Engineer: This site asks a binder to cover exposed aromatic rings while accommodating the charged side chains around them, which are costly to strip of water. The target is zinc finger protein 40 from Cacopsylla melanoneura, possibly just one domain of it.

Target sequence: MLILFSERINYTCVHCNALATNDIESVISHCKTCVRMPRENPYRSKFVCNQCTYATYTGALIKSHIFQHYGIKPFHCDVCKQDFTLKCNLNKHLREKHNFQTS

Starting minibinder: NLSSSPRNAIRRFLRKPIAELLAQTEKLERQFQSVEKRFPQALREQSKTKSSKLYQEYHQEIERDYKQMLALERQKDALNKQIDALLKELKKQ

Computed backbone of the complex, before any changes:
């Protein structure tokens, strides 16, 4: 009954079934700590995706992967209204589309 | 000349350091990707070796590359904070 009165939970973990949150930072923290995730190597598998078997070494790489899973585009161009999943793509956009080039 | 106003002068002044910082982030991104590309290979070679000496040599290489990736991430984050601050200032003009 209580679940029926709460807002829809958007983020879960397919490995443990114990994650239920709408906080993306909690998802990223879970990717590091979930005991049910396959962790073959302490460097390669420091972070494992909550929705698939993708594994990686850094918080930045797992964060960008998760943003892609959920269609989250947290990087916003202040010059136009375009949004990006990756900071490096926003930066490339600024250089190329808004003429922030050194030459 | 439409570019002679004081606000246009400030905008031109802000654009050059933004462009320089963006170029630096691109260089750091290329360095990060270069380390990242060789990292899976080093892990594979370590897993194949039967020599404890070679295993430890691969471990040291992997540890160094991992620390380099973390350092490059920190450097990119610092530059991105500076870029964001300058873009915010530019928007005010």
């Amino acid at each position: 009954m209580l679940i029926l009165f709460s807002e829809r939970i958007n983020y879960t973990c397919v490995h443990c079934n114990a994650l239920a949150t709408n906080d993306i930072e909690s998802v990223i923290s879970h990717c590091k700590t979930c005991v049910r995730m396959p962790r073959e190597n302490p460097y390669r598998s420091k972070f494992v995706c909550n929705q698939c078997t993708y594994a990686t070494y850094t918080g930045a790489l797992i964060k960008s992967h998760i943003f892609q899973h959920y269609g989250i585009k947290p990087f916003h161009c202040d010059v136009c209204k375009q949004d990006f999943t990756l900071k490096c793509n926003l930066n490339k956009h600024l250089r190329e589309k808004h003429n922030f080039q050194t030459s | 000349n439409l570019s002679s106003s004081p606000r246009n002068a400030i905008r031109r002044f802000l654009r050059k350091p933004i462009a320089e910082l963006l170029a630096q982030t691109e260089k750091l991104e290329r360095q990060f990707q270069s380390v990242e590309k060789r990292f899976p290979q080093a892990l594979r070679e370590q897993s194949k070796t039967k020599s404890s000496k070679l295993y430890q040599e691969y471990h040291q290489e992997i540890e160094r590359d991992y620390k380099q990736m973390l350092a490059l991430e920190r450097q990119k984050d610092a530059l991105n904070k500076q870029i964001d601050a300058l873009l915010k200032e530019l928007k005010k003009q």

How do they fit together?

Analyst: The structures and binding changes here are all computed predictions, not experimental observations. Two binder helices lie across the target. At one end, the binder's Arg15, Ile18, Ala19, Leu22, Leu87 and Leu90 surround target Phe100. At the other, its Phe39 and Tyr66 meet target Tyr43 and Tyr57. Between them, binder Glu26 and Asp84 form salt bridges with target Arg95 and Lys87, respectively.

Engineer: The first mutant combines A23E and L70S. Binder Ala23, on the first helix, grazes target Thr102, and Leu70, on the second, grazes target Thr58. What happens?

Analyst: Predicted binding is about the same, so the starting design remains the current lead. Glu23 hydrogen-bonds to Thr102, while Ser70 has no lasting contact. Other hydrogen bonds appear and disappear, and the changes may cancel.

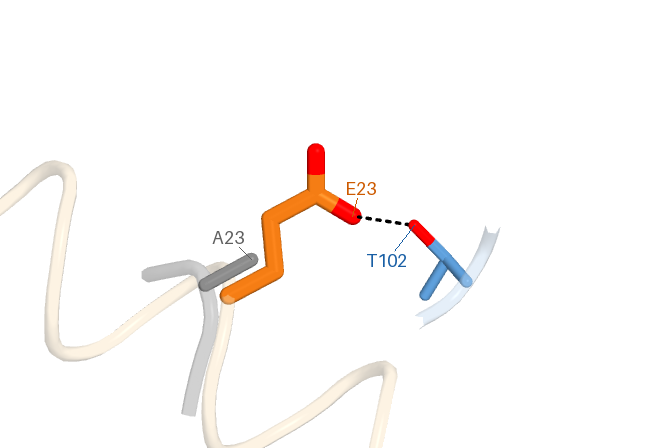
A23E is shown near target Thr102, with the old side chain gray, the new one orange and target residues blue. Each close-up shows one of several predicted models, with close polar atoms joined by dashes; the text goes by what most predictions agree on, which may be fewer bonds.

Engineer: What about S47E? Binder Ser47, on the first helix, has no regular partner on the target.

Analyst: It comes out level in the prediction and is not kept. Glu47 gains a hydrogen bond to target Asn41 and a salt bridge to target Arg44, but these may only repay the cost of displacing water.

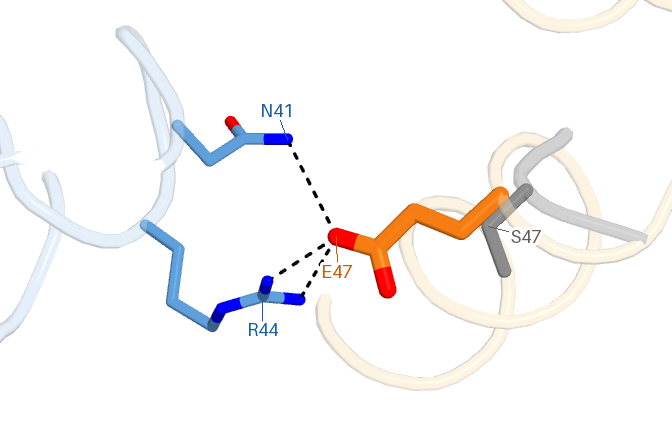
S47E is shown with target Asn41 and Arg44.

Engineer: K67A shortens a second-helix lysine that also makes no persistent contact. Does that matter?

Analyst: Affinity is expected to stay much the same, and the lead stands. Ala67 is likewise unengaged, and the loss of packing between binder Leu43 and target Arg44 seems tolerable.

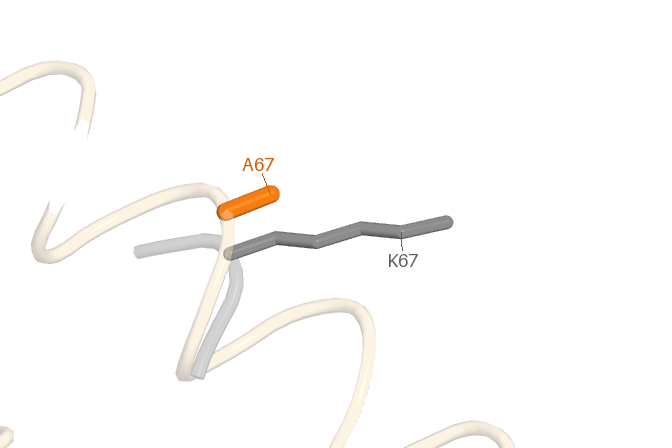
K67A is shown with no target residue close enough to draw.

Engineer: Next come E36D and D84E. Binder Glu36, on the first helix, rests against target Leu61, and Asp84, on the second, pairs with target Lys87.

Analyst: The mutant is about equal by the score and is set aside. Asp36 lies against target Tyr57 and hydrogen-bonds to it, while Glu84 gives up the salt bridge and only brushes target Asp78. A gain at one site could be offsetting a loss at the other.

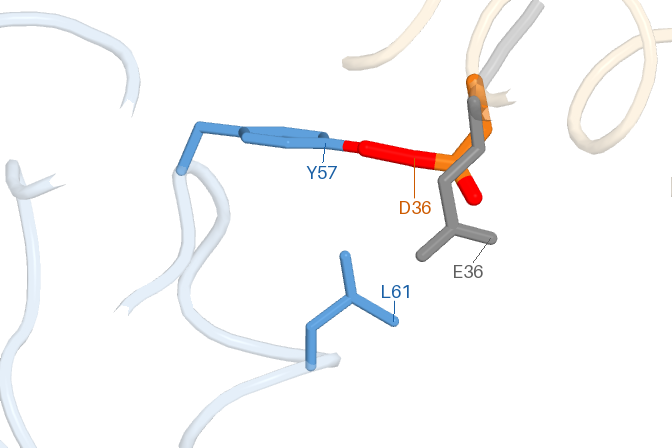
E36D is shown with target Tyr57 and Leu61.

Engineer: And R44D with K91M? Neither the binder's own Arg44, on the first helix, nor its Lys91, on the second, holds a contact with the target.

Analyst: This mutant is predicted to bind better and becomes the current lead. Asp44 forms a salt bridge with target Arg44, and Met91 settles against target Asp78 and Val79. Binder Leu87 also reaches target Leu94. Reversing the charge may turn repulsion into attraction, and methionine offers flexible nonpolar surface, but neither mutation can be credited alone.

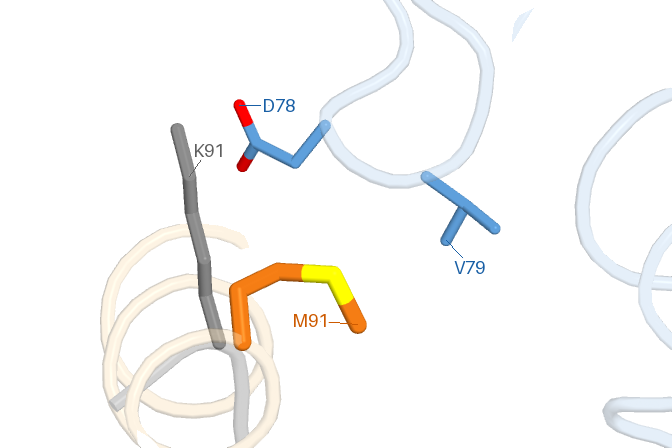
K91M is shown with target Asp78 and Val79.

Engineer: On that lead, S47E is paired with A71E on the second helix. Neither original residue engages the target consistently. What is the result?

Analyst: The prediction is roughly a tie, so neither carries forward. Glu47 pairs with target Arg44, and Glu71 finds no partner. Another acid near that arginine apparently adds little.

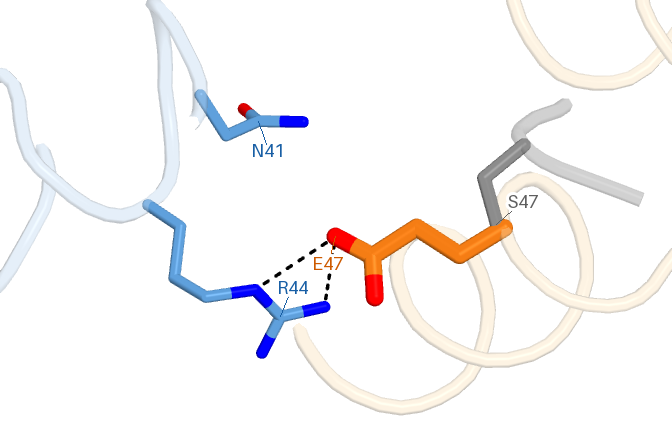
S47E is shown beside target Asn41 and Arg44.

Engineer: E73P changes binder Glu73 in the second helix, which hydrogen-bonds to target Thr58 and lies against both Thr58 and Ala60. How does it fare?

Analyst: Predicted binding is weaker, and Glu73 stays. Pro73 holds none of those contacts, and the binder also loses the Asp44 salt bridge and the packing of Tyr66 against target Lys46. Proline lacks the backbone amide hydrogen that a helix uses, so distortion may add to the direct loss.

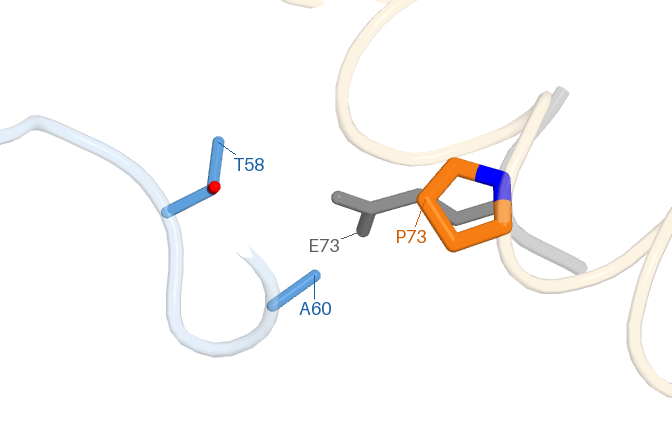
E73P is shown with target Thr58 and Ala60.

Engineer: P40L changes binder Pro40 in the first helix, which touches target Tyr57 and has a backbone hydrogen bond with target Arg44. How does that fare?

Analyst: It comes out ahead in the prediction and joins R44D and K91M in the current lead. Leu40 also lies against Tyr57, and binder Glu36 leaves target Leu61 to touch and hydrogen-bond that tyrosine. The Asp44 salt bridge disappears, as does binder Glu29's contact with target Cys88. Removing proline plausibly lets the helix sit more favorably, outweighing those losses.

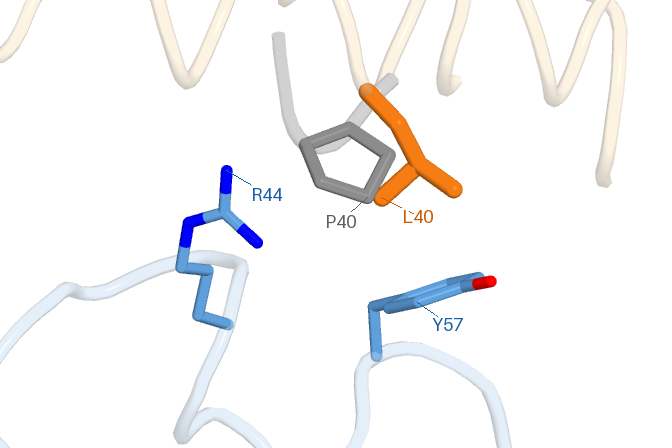
P40L is shown with target Arg44 and Tyr57.

Engineer: What does S47E do in this background, where binder Ser47 still lacks a partner?

Analyst: Expected affinity hardly moves, and the lead is unchanged. Glu47 and Asp44 now both form salt bridges to target Arg44, which suggests that ion pairs here are easy to make but worth little.

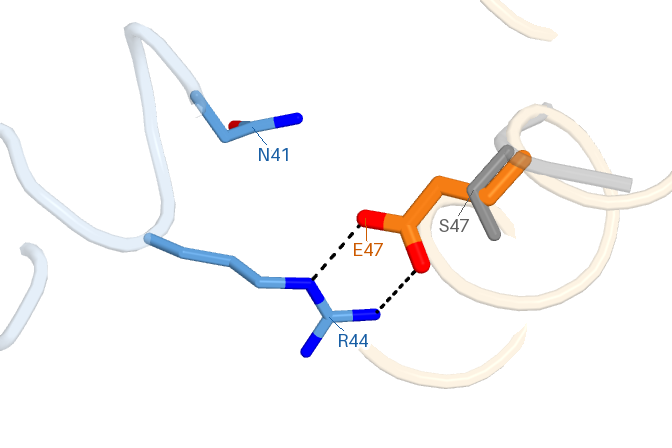
S47E is shown near target Asn41 and Arg44.

Engineer: T25V swaps a hydroxyl for a methyl on the first helix. In the current lead, Thr25 only skims target Asn91.

Analyst: It is predicted to bind about as well, and Thr25 is retained. Valine skims Asn91 too, while binder Glu26 loses its packing against target Arg95. The hydroxyl appears dispensable.

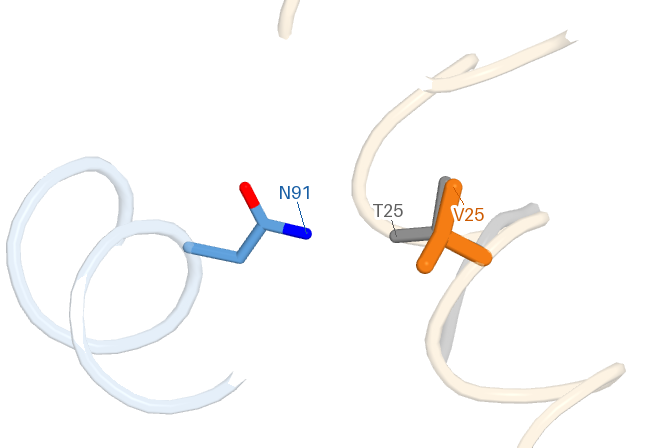
T25V is shown with target Asn91.

Engineer: Suppose L43I accompanies S47E. Binder Leu43 sits against target Tyr43 and Arg44, while Ser47, a helical turn away, is free.

Analyst: The pair is comparable to the lead by the score and is not adopted. Ile43 keeps both partners, and Glu47 hydrogen-bonds to target Asn41. The Asp44 salt bridge returns, and target Tyr43 gains binder Gln46 but loses binder Tyr66. That looks like an even exchange.

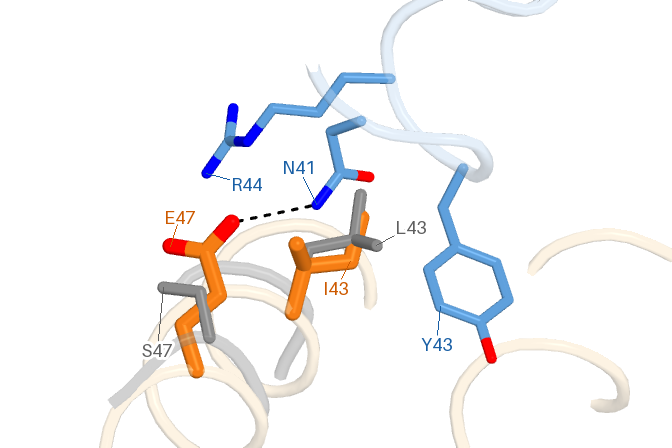
L43I and S47E are shown with target Asn41, Tyr43 and Arg44.

Engineer: What about A19W? Binder Ala19, on the first helix, touches target Phe100 and Gln101.

Analyst: The mutation is expected to reduce affinity, so alanine stays. Trp19 touches the same residues, leaving the result unexplained by contacts. The large indole may be awkward to fit there.

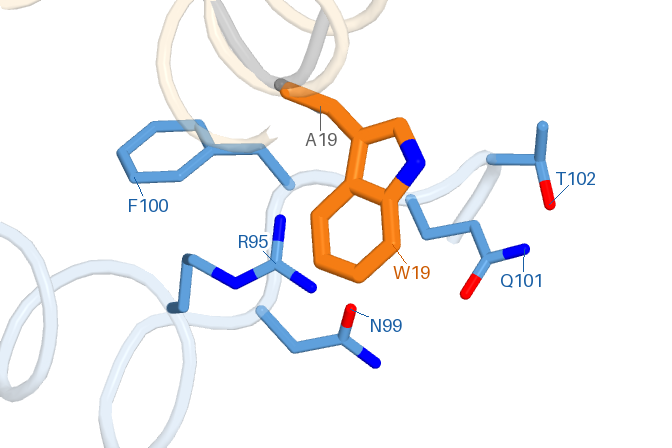
A19W is shown with target Arg95, Asn99, Phe100, Gln101 and Thr102.

Engineer: E26Q neutralizes binder Glu26, which lies along target Arg95 from the first helix and forms a salt bridge with it. What follows?

Analyst: Predicted binding is essentially unchanged, and so the lead holds. Gln26 keeps the packing without the salt bridge, suggesting that the charge contributes little net benefit.

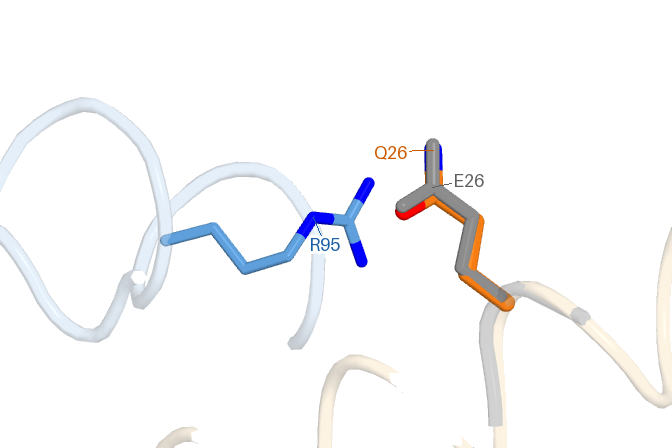
E26Q is shown with target Arg95.

Engineer: L22F is a turn earlier on that helix, where binder Leu22 sits among target Asn91, Leu94, Arg95 and Phe100.

Analyst: That mutant is inferior by the score and is dropped. Phe22 has the same neighbors, so lost partners do not explain it. A flat, rigid ring may suit this space less well than branched leucine.

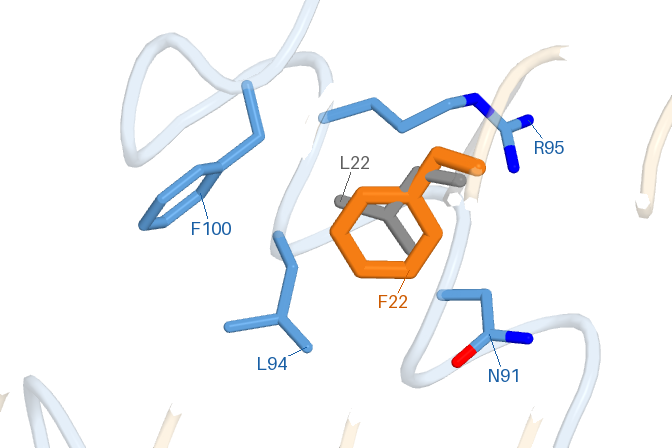
L22F is shown with target Asn91, Leu94, Arg95 and Phe100.

Engineer: Now take F39W with E73W, one on each helix. Binder Phe39 contacts target Tyr43 and Tyr57, and Glu73 currently rests on target Thr58.

Analyst: It comes out far behind in the prediction, and neither is kept. Trp39 retains only Tyr43, and Trp73 shifts to target Ala60. Binder Leu40 loses Tyr57, while binder Tyr66 loses target Lys46 and its hydrogen bond to the Tyr57 backbone. The added bulk probably disrupts the fit around Tyr57, though each mutation's share is unknown.

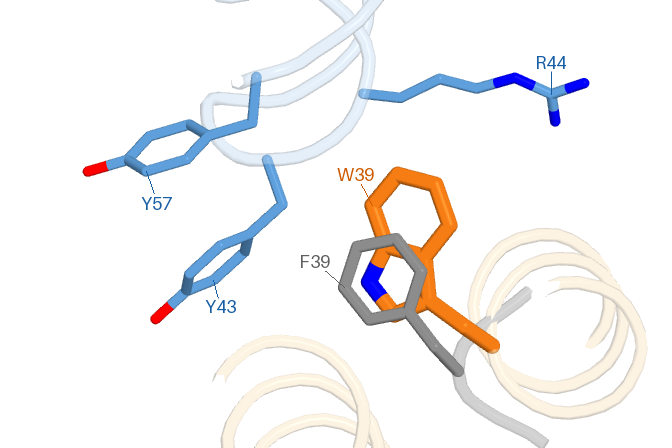
F39W is shown with target Tyr43, Arg44 and Tyr57.

Engineer: How about A19T with L40E? Binder Ala19 meets target Phe100 and Gln101, and Leu40 meets target Tyr57.

Analyst: Expected affinity is similar, leaving the lead in place. Thr19 keeps its neighbors and adds target Thr102. Glu40 touches and hydrogen-bonds Tyr57, and makes a salt bridge and a backbone hydrogen bond with target Arg44. This fits the idea that position 40 benefits more from losing proline than from leucine specifically, although the mutations could be compensating for each other.

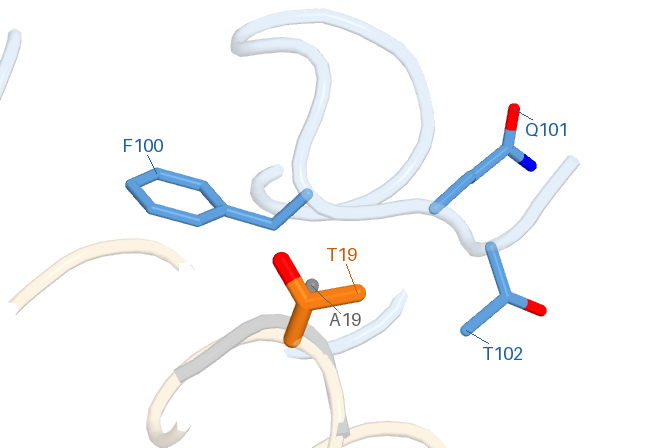
A19T is shown with target Phe100, Gln101 and Thr102.

Engineer: R15P and E20D both fall in the first helix. Binder Arg15 hydrogen-bonds to the backbone of target His98 and Asn99 and leans on Phe100, while binder Glu20 just reaches target Thr102. What happens?

Analyst: Predicted binding is far weaker, and the mutant is discarded. Pro15 loses the hydrogen bonds and merely grazes Phe100, and Asp20 has no stable contact. Binder Ile18 and Leu22 also come off Phe100. Losing arginine and placing proline in a helix could loosen the whole cluster, but E20D may contribute too.

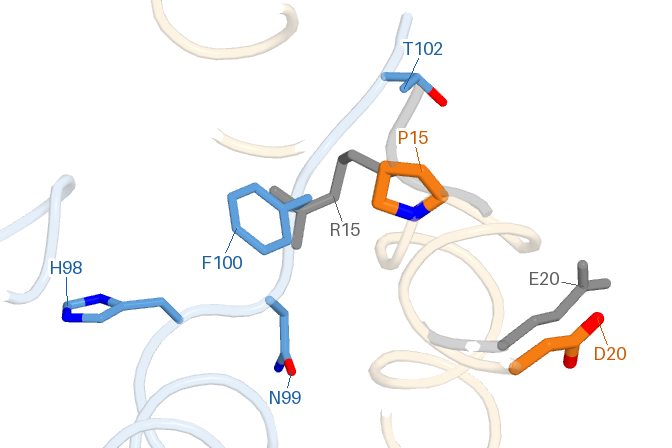
R15P and E20D are shown with target His98, Asn99, Phe100 and Thr102.

Engineer: Which design is best overall?

Analyst: The one carrying P40L, R44D and K91M. It is predicted to bind better than the start, and its interface is modelled with confidence.

Final sequence: NLSSSPRNAIRRFLRKPIAELLAQTEKLERQFQSVEKRFLQALDEQSKTKSSKLYQEYHQEIERDYKQMLALERQKDALNKQIDALLKELMKQ

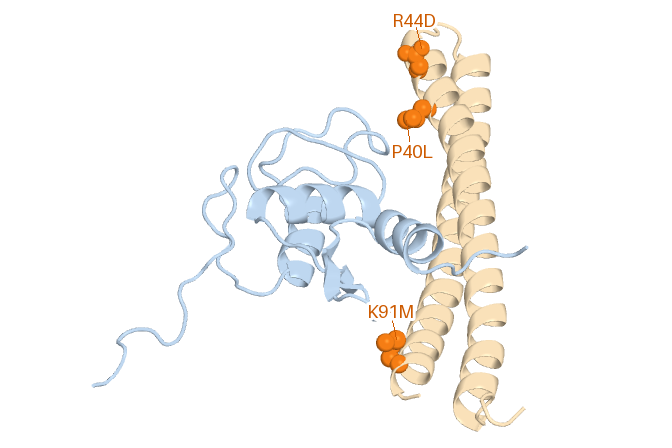
The whole final complex is shown with the target pale blue, the binder pale orange and the side chains changed by P40L, R44D and K91M as orange spheres.

Engineer: So what does this target want from a binder?

Analyst: The predictions favor a close fit around two aromatic patches. At target Phe100, that means binder Arg15 reaching the nearby backbone, a small residue at 19, leucine at 22, and nonpolar support from Ile18, Leu87 and Leu90. At target Tyr43 and Tyr57, it means binder Phe39 and Tyr66, an aliphatic side chain at 43 and a helix-friendly one at 40, with Glu73 against neighboring target Thr58. Binder Asp44 and Met91 are favored as a pair, supplying an acid near target Arg44 and nonpolar packing beside target Val79.

Extra salt bridges from binder position 47 bring no predicted gain, and the charge at 26 appears optional. The predictions argue against proline within the contacting helices and against larger aromatic rings at 19, at 22, or at 39 and 73 together.